Engineer: The target is a CheY chemotaxis protein or CheY-like REC (receiver) domain from Pseudomonadota, possibly one domain of a longer protein.

Target sequence: MASPAKALNGLRILVVEDNFLAAEVIRVVLEDNGYTVVGPVGRVDDGVRLAEAEALDGAVLDVNLNGDRCFPIAETLRGRGVPFMFLTGYDSSSIPAELRDTQRLGKPILEQQLIDAIGDLLAG

Starting binder: PSRLERGARRFSDPEDRRRLERHDDESLAALRALGISEADIDRLIDAYAESAEAFRELLREIRRAQ

The predicted pose of the binder on its target:
Amino acid sequence: MASPAKALNGLRILVVEDNFLAAEVIRVVLEDNGYTVVGPVGRVDDGVRLAEAEALDGAVLDVNLNGDRCFPIAETLRGRGVPFMFLTGYDSSSIPAELRDTQRLGKPILEQQLIDAIGDLLAG
Amino acid sequence: PSRLERGARRFSDPEDRRRLERHDDESLAALRALGISEADIDRLIDAYAESAEAFRELLREIRRAQ
Repeated sequence: MASPAKALNGLRILVVEDNFLAAEVIRVVLEDNGYTVVGPVGRVDDGVRLAEAEALDGAVLDVNLNGDRCFPIAETLRGRGVPFMFLTGYDSSSIPAELRDTQRLGKPILEQQLIDAIGDLLAG
Repeated sequence: PSRLERGARRFSDPEDRRRLERHDDESLAALRALGISEADIDRLIDAYAESAEAFRELLREIRRAQ
């Protein structure tokens, strides 16, 4: 079994997702795999507040938060050196060039894809 | 009315209810992506109307039985 240098269990993952049930599904999946969930929250301003205040090992950010973009949250995390990934719908909205290398998953999210993506994110 | 519309009638915060109604298909898709049966989805929506904790507890129970 691969054992990344950073521990995967107990690591703190911010979840920003405006769909209530989807957010709780992500929480359950992450917690069942040993992660601690910060949030979930659904608004950009709440996401920025947590990204500034909390000890975080990673983040899962829905790009479209009820019509707002998650990018201020991503910039805050980047400034702190916290790795993050995007969740995307069929929305073709451009991701800023400085964020284009960010890992992304399409919705609806399959559990194995999320867990693999988080593992890759945190191993890096 | 849809299953999520029935559950949304129990929410006290009108903004939460409007958000749920706008995301009905996405919410169901997330549960279906976990392989959750339609009968169990109904149970989960009812649990969420009580609390997020009730939802999570039931979801874990359903997943453990899988």

Analyst: Every structure and outcome here is computed, not measured: none of these binders has been made or tested, so any effect on binding is a prediction.

Engineer: Take R17V, on helix 2 of the binder. What does this mutation do?

Analyst: Predicted affinity stays about the same, so the starting design remains the baseline. Neither R17 nor V17 holds a steady contact with the target. Swapping a long charged side chain for a small greasy one probably matters little here because position 17 isn't part of the interface.

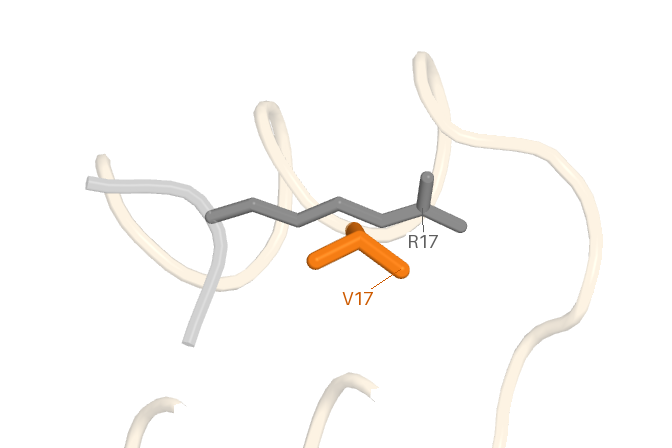
Close-up of R17V, with the old side chain gray, the new one orange and target residues blue wherever they are drawn; the old binder is laid onto the new pose, and no target residue is close enough to appear. Only one of the repeated predictions is pictured each time, with dashes for its possible hydrogen bonds; only those that persist from model to model count as bonds in the text.

Engineer: The next step pairs G7A, on helix 1, with L34Q, on helix 2. How does the pair fare?

Analyst: It is favored by the calculation, and both mutations carry forward into a new baseline. Position 7 has no steady target contact before or after. At position 34, the leucine rests against the target's V25. Glutamine keeps that contact, and its side chain adds a hydrogen bond to the backbone of the target's I109. Nearby, the binder's A33 now meets P108 and its R63 meets V28. The polar side chain of Q34 likely helps by adding a bond that leucine cannot make, but G7A arrives with it, so the gain can't be assigned to either one.

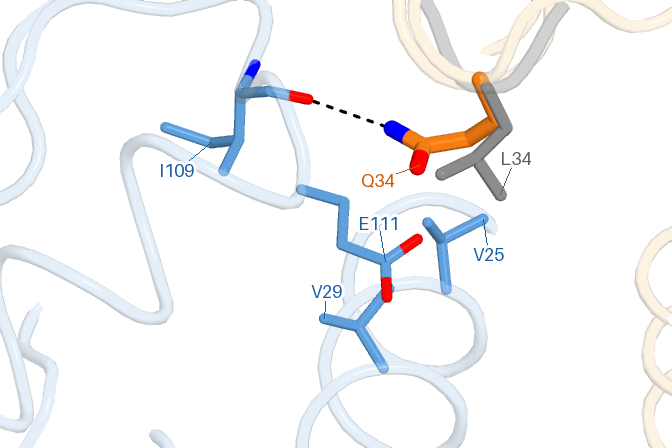
Close-up of L34Q beside the target's V25, V29, I109 and E111.

Engineer: Now F11R, in a loop of the binder, together with D16E on helix 2.

Analyst: This version is expected to be a weaker binder, and the baseline stays. In the baseline, F11 and D16 both lie against the target's F20. R11 has no steady target contact, and E16 keeps only a marginal one with F20. The binder's A52 moves onto F20 and R63 reaches V29, while F55 loses V25 and R56 loses R27. A plausible reason is the loss of an aromatic partner for F20, though the two mutations aren't separated.

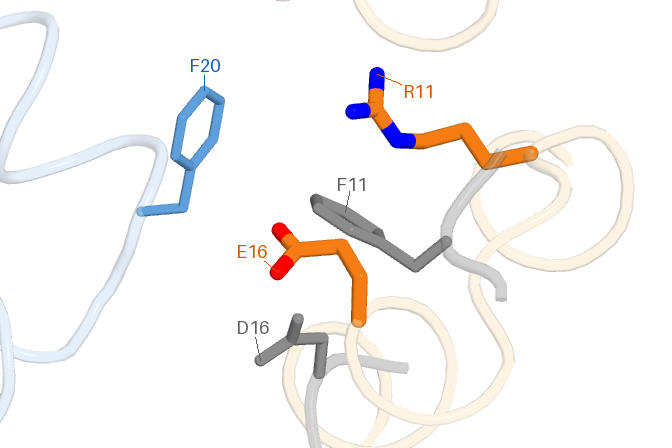
Close-up of D16E and F11R near the target's F20.

Engineer: Position 16 comes up again, as D16L, alongside L31W. Both are on helix 2.

Analyst: The calculation strongly disfavors the pair, so the baseline is unchanged. Before the step, D16 touches the target's F20, and L31 only grazes L21 and V25. Afterwards the model can't place the binder with any certainty, so no new contacts can be read for L16 or W31. Tryptophan is much larger than leucine and may not fit, but D16L could equally be responsible.

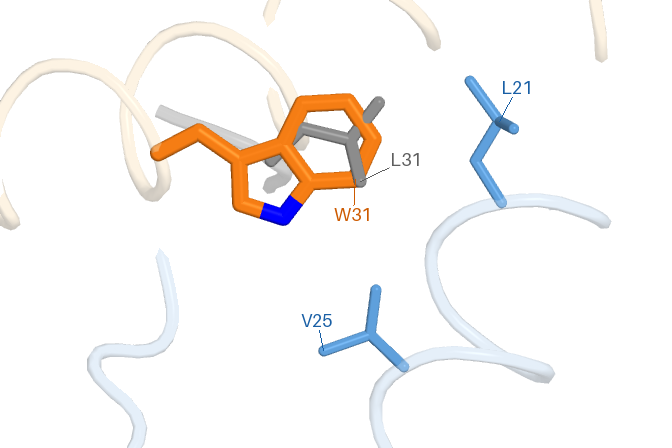
Close-up of L31W by the target's L21 and V25.

Engineer: What about Y48F on helix 3 with R60E on helix 4?

Analyst: Predicted affinity falls a long way, and the baseline holds. F48 keeps the tyrosine's contact with the target's L21 and adds F20. The change at position 60 looks more serious. R60 forms salt bridges with the target's E31 and D32 and also lies against V28. E60 keeps V28 but brings a negative charge close to E31. Elsewhere, A52 gains F20, D16 and R19 lose it, and F55 loses V25. Repulsion between like charges is the likeliest cause, though Y48F isn't tested apart from it.

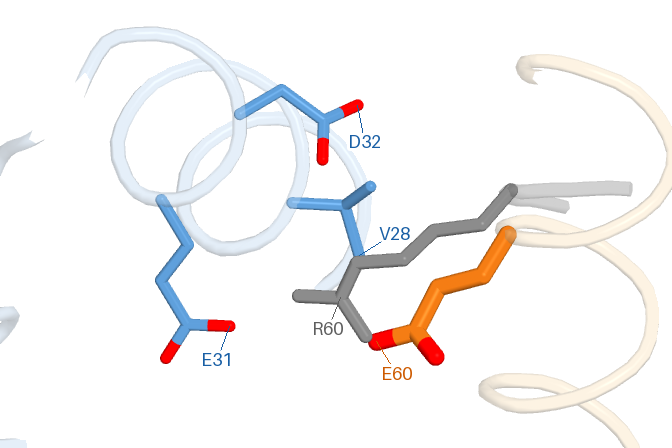
Close-up of R60E facing the target's V28, E31 and D32.

Engineer: Two tryptophans next: F11W in the loop and A30W on helix 2.

Analyst: The pair is expected to be a weaker binder, so neither mutation is kept. W11 stays against the target's F20, just as F11 does. A30 touches only A22, whereas W30 spreads over A22, I26, K107, P108 and I109. More contact doesn't bring a better prediction here. One possible reason is that the space beside A30 suits a small side chain better than a very large one, but F11W may also contribute.

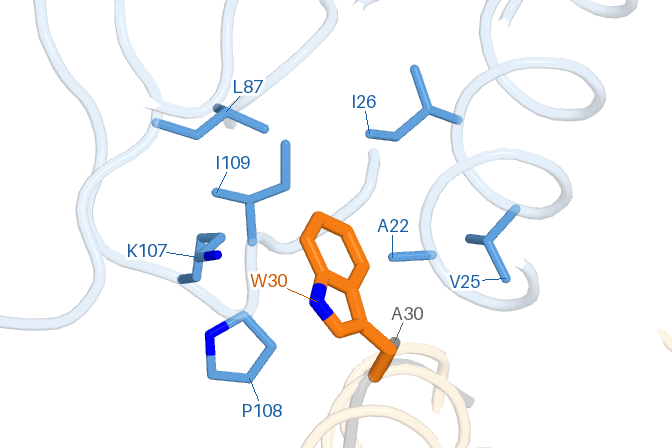
Close-up of A30W among the target's A22, V25, I26, L87, K107, P108 and I109.

Engineer: Then H23N and A29D, both on helix 2.

Analyst: No real change is predicted, and the baseline stays where it is. H23 has a hydrogen bond to the target's D18 and rests against N19. N23 loses the D18 bond, but the binder's own backbone at that position now bonds to N19. A29 makes only a marginal contact with P108, and so does D29. The new backbone bond may offset the lost one, which would fit the level result.

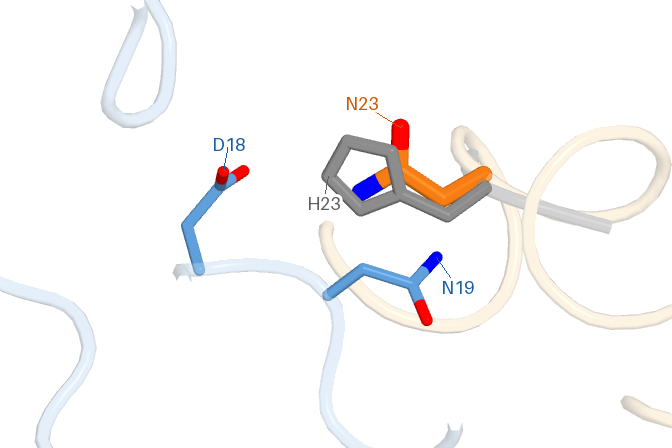
Close-up of H23N by the target's D18 and N19.

Engineer: E26Y on helix 2 and R56N on helix 4 form the next step.

Analyst: This one is heavily disfavored by the calculation, and the baseline survives. E26 forms a salt bridge with the target's K107 and touches N19, although it also sits near the acidic E17 and D62. R56 pairs with E24 and lies along E24, R27 and V28, despite the like charge of R27. The variant has no dependable predicted placement, so its contacts can't be compared. Both mutations remove a charge that forms a salt bridge, which may explain the drop, but their shares are unknown.

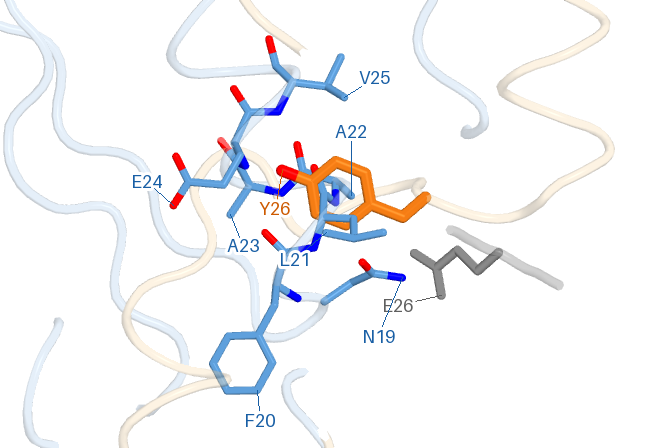
Close-up of E26Y, with the variant laid onto the earlier design's pose, near the target's N19, F20, L21, A22, A23, E24 and V25.

Engineer: Position 56 returns as R56P, with E15D on helix 2.

Analyst: A much weaker binder is expected, and the baseline isn't replaced. E15 only brushes the target's N66, and D15 has no steady contact at all. P56 keeps no more than faint contact with E24, R27 and V28, and the salt bridge to E24 is gone. The binder's F55 also loses V25, R63 loses V28, and R60 ends up near the like-charged R27. Losing the positive charge at position 56 is a reasonable explanation, with E15D as an unseparated companion.

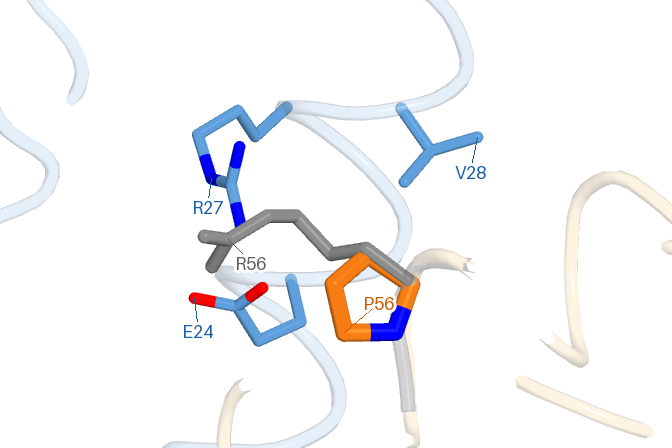
Close-up of R56P near the target's E24, R27 and V28.

Engineer: And R56M, on helix 4, with A29R on helix 2?

Analyst: Predicted affinity drops sharply again, leaving the baseline as it was. There is no reliable pose for this variant, so what R29 or M56 would touch is unknown. In the baseline, A29 is only marginally in contact with the target's P108, while R56 has its salt bridge with E24. Methionine is long but uncharged and can't replace that salt bridge. That may be the problem, but the large new arginine at position 29 can't be ruled out.

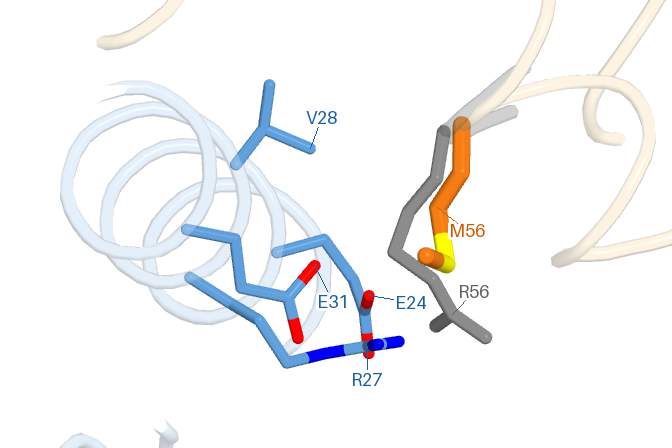
Close-up of R56M by the target's E24, R27, V28 and E31.

Engineer: Now a single mutation, D24E on helix 2.

Analyst: The calculation favors it, and E24 joins G7A and L34Q in the baseline. This is the binder's position 24, not the target's E24. Neither the aspartate nor the glutamate touches the target steadily, and the only listed change is that the binder's E26 loses its contact with N19. The charge is the same and the side chain slightly longer. The contacts don't explain the gain.

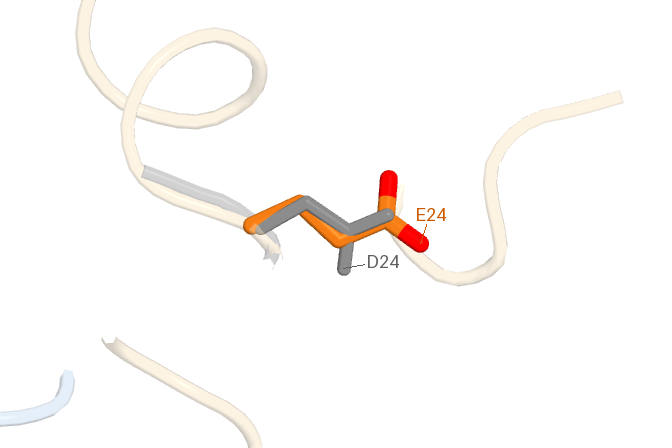
Close-up of D24E, with no target residue near enough to be drawn.

Engineer: From that baseline, S27F and A33L, both on helix 2.

Analyst: The pair is expected to bind far more weakly, so both are dropped. S27 has a hydrogen bond to the target's N19 and sits against L21. F27 keeps L21 but loses the bond. L33 holds on to A33's contact with P108 and adds L110, while Q34 loses V25. The nonpolar phenylalanine has no side-chain group to bond with N19, which may account for part of the fall. A33L isn't tested separately.

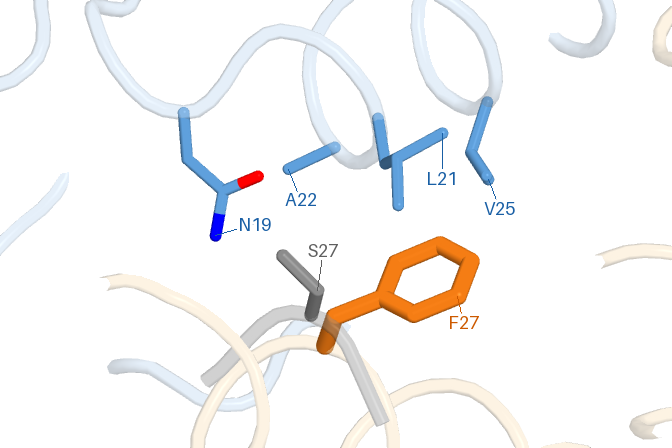
Close-up of S27F by the target's N19, L21, A22 and V25.

Engineer: H23N again, this time alone on helix 2.

Analyst: It comes out level with the baseline, which therefore stays. H23 bonds to the target's D18 and rests against D18 and N19. N23 keeps the D18 bond, and the binder's backbone there gains one to N19, while E26 regains its contact with N19. Asparagine is smaller but still polar, which probably lets it stand in for histidine. With no partner mutation, this is a cleaner reading of position 23.

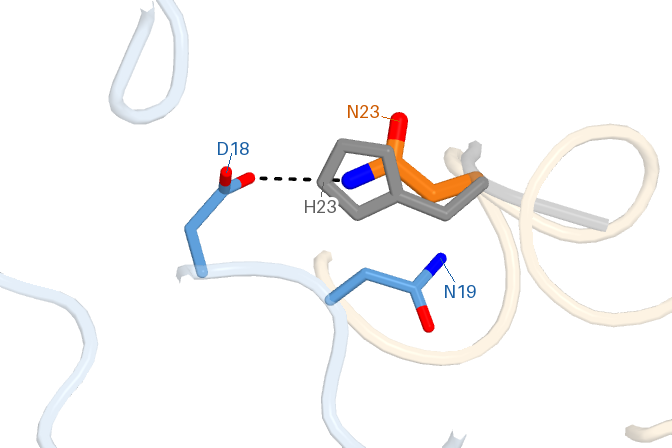
Close-up of H23N beside the target's D18 and N19.

Engineer: What if position 23 becomes glutamine, H23Q, together with S27Y on the same helix?

Analyst: The calculation disfavors this by a wide margin, and the baseline remains. Q23 still rests against the target's N19 but loses both the bond and the contact to D18. Y27 keeps L21 and loses the serine's hydrogen bond to N19. The binder's E26 is no longer crowded by the like-charged E17 and D62, yet that relief doesn't rescue the design. Tyrosine is far bulkier than serine, so size at position 27 may be at fault, but the two changes are tangled together.

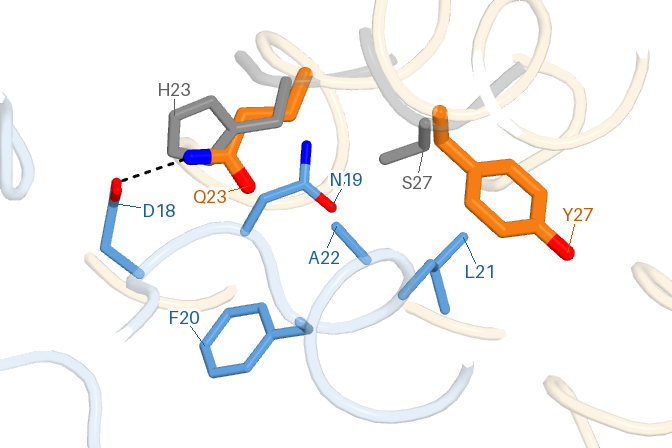
Close-up of H23Q and S27Y near the target's D18, N19, F20, L21 and A22.

Engineer: L20Y and A29V, again on helix 2.

Analyst: Predicted affinity falls steeply, and neither mutation enters the baseline. The contacts alone would not suggest this: L20 lies against the target's F20, Y20 touches both F20 and L21, and V29 keeps A29's contact with P108. Both new side chains are larger, so crowding is possible, but nothing in the contacts shows it.

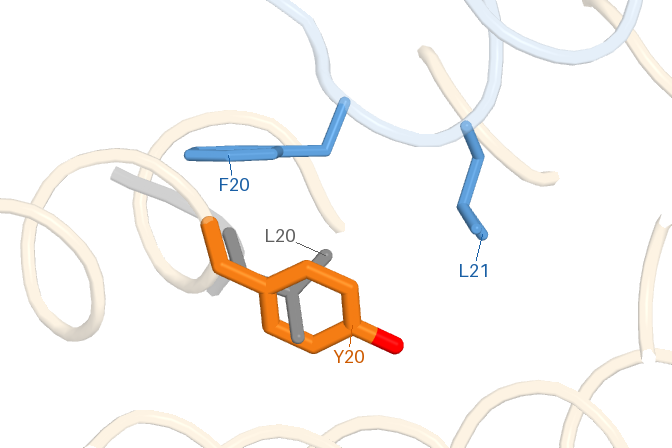
Close-up of L20Y by the target's F20 and L21.

Engineer: On helix 4, F55Q and R63N.

Analyst: A far weaker binder is expected, and the baseline is kept. F55 covers the target's L21, E24 and V25. R63 lies against V28 and forms salt bridges with D32 and E111. The variant's position on the target is too uncertain to read. The pair gives up an aromatic ring and a positive charge, and either loss could matter.

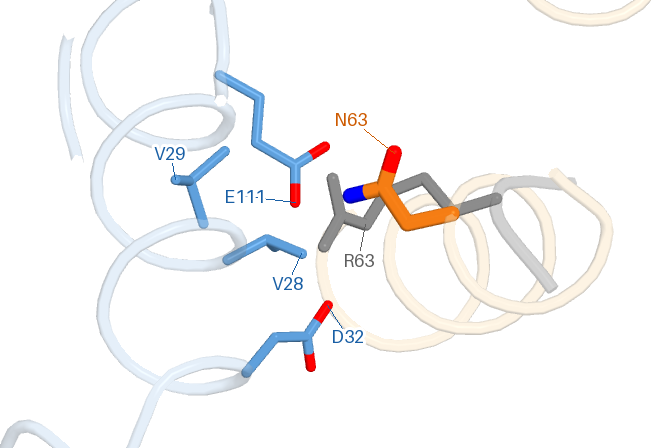
Close-up of R63N near the target's V28, V29, D32 and E111.

Engineer: F55I, on helix 4, with D16V on helix 2?

Analyst: This is another large predicted loss, with no change to the baseline. D16 meets the target's F20, and F55 has the same three partners as before: L21, E24 and V25. Once more the model offers no trustworthy placement. Isoleucine is greasy but smaller than phenylalanine and not aromatic, so it may cover that patch less well. D16V could share the blame.

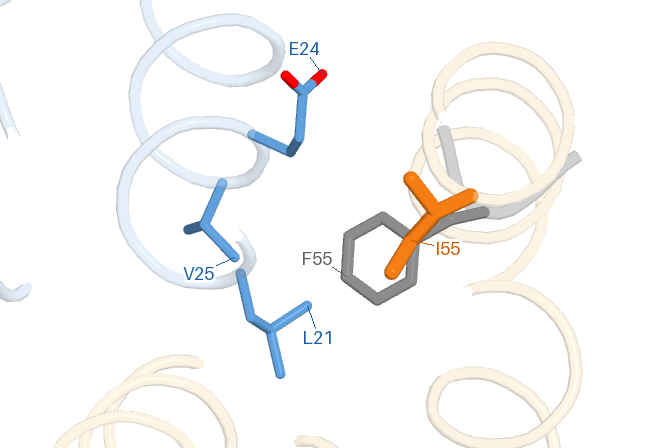
Close-up of F55I by the target's L21, E24 and V25.

Engineer: Q34E on helix 2 and F55M on helix 4.

Analyst: The calculation is strongly against it, and Q34 and F55 stay. E34 gives up the target's V25 and the bond to the backbone of I109. It touches L110 instead, and its side chain bonds to the backbone of E111 while sitting near that residue's like charge. M55 keeps L21 but loses E24 and V25, although A52 now reaches E24. The added negative charge near E111 is a likely handicap, as is the reduced cover from M55.

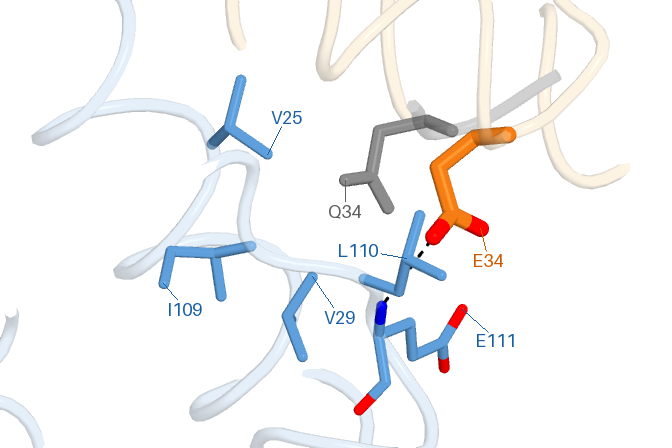
Close-up of Q34E near the target's V25, V29, I109, L110 and E111.

Engineer: And D16L on helix 2 with R60M on helix 4?

Analyst: It is predicted to bind much more weakly, so the baseline stands. L16 still touches the target's F20. M60 keeps V28 but loses D32 and both salt bridges, to E31 and D32. H23, E26 and Y48 pick up contacts with N19 or F20, while F11 loses F20, H23 loses D18 and F55 loses V25. Methionine's lack of charge fits the loss best, though D16L may add to it.

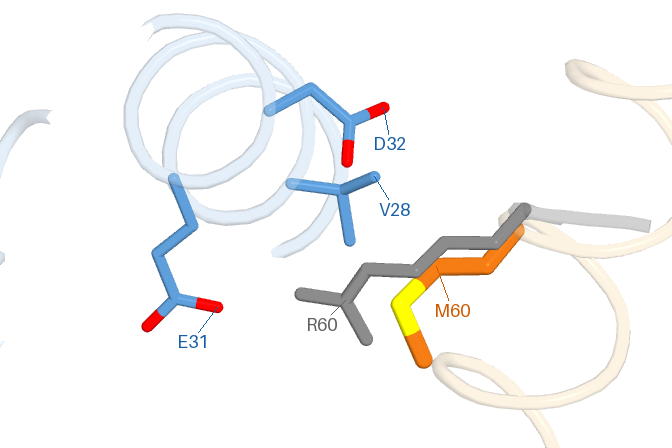
Close-up of R60M facing the target's V28, E31 and D32.

Engineer: Which design is the overall best, then?

Analyst: The one carrying G7A, D24E and L34Q. It is expected to be a far stronger binder than the starting design, and its predicted interface is a confident one.

Final binder: PSRLERAARRFSDPEDRRRLERHEDESLAALRAQGISEADIDRLIDAYAESAEAFRELLREIRRAQ

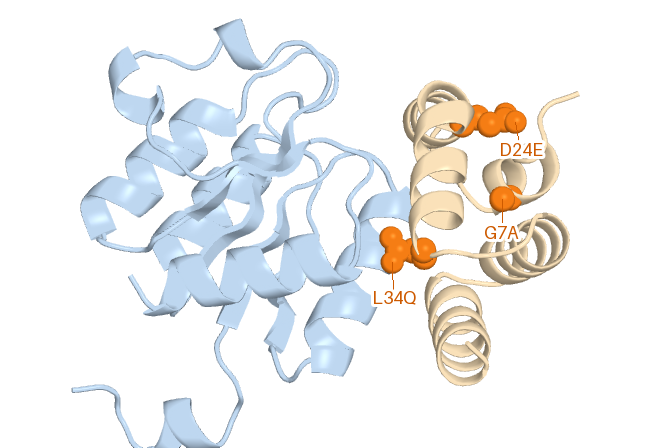
The whole final complex, with the target pale blue, the binder pale orange, and the side chains that differ from the start shown as orange spheres.

Engineer: What does this target want from a binder?

Analyst: The predictions favor positive charge on helix 4. R56, R60 and R63 face the target's acidic E24, E31, D32 and E111. Every uncharged or negative replacement tried there belongs to a heavily disfavored pair. Between them, F55 covers L21, E24 and V25, and glutamine, isoleucine and methionine all fare badly there, always with a partner mutation.

On helix 2, the predictions favor polar side chains near D18 and N19. Histidine and asparagine are interchangeable at position 23, while serine suits position 27 better than the bulky aromatics tried, as far as paired mutations can show. E26 is worth keeping for its salt bridge with K107. Q34 combines contact with V25 and a bond to the backbone of I109, whereas a negative charge there sits too near E111. Near A22 and P108, the alanines at 30 and 33 look safer than larger side chains. Position 29 tolerates aspartate, but arginine and valine appear only in failing pairs.

Around the target's F20, F11, D16 and L20 are best left alone. None of their replacements helps, though none is tested singly.

Avoid negative charge facing the acidic patch, and don't assume that more contact means tighter predicted binding: A30W argues against it. Positions away from the interface still deserve a try, since D24E helps without touching the target, for reasons the contacts don't reveal.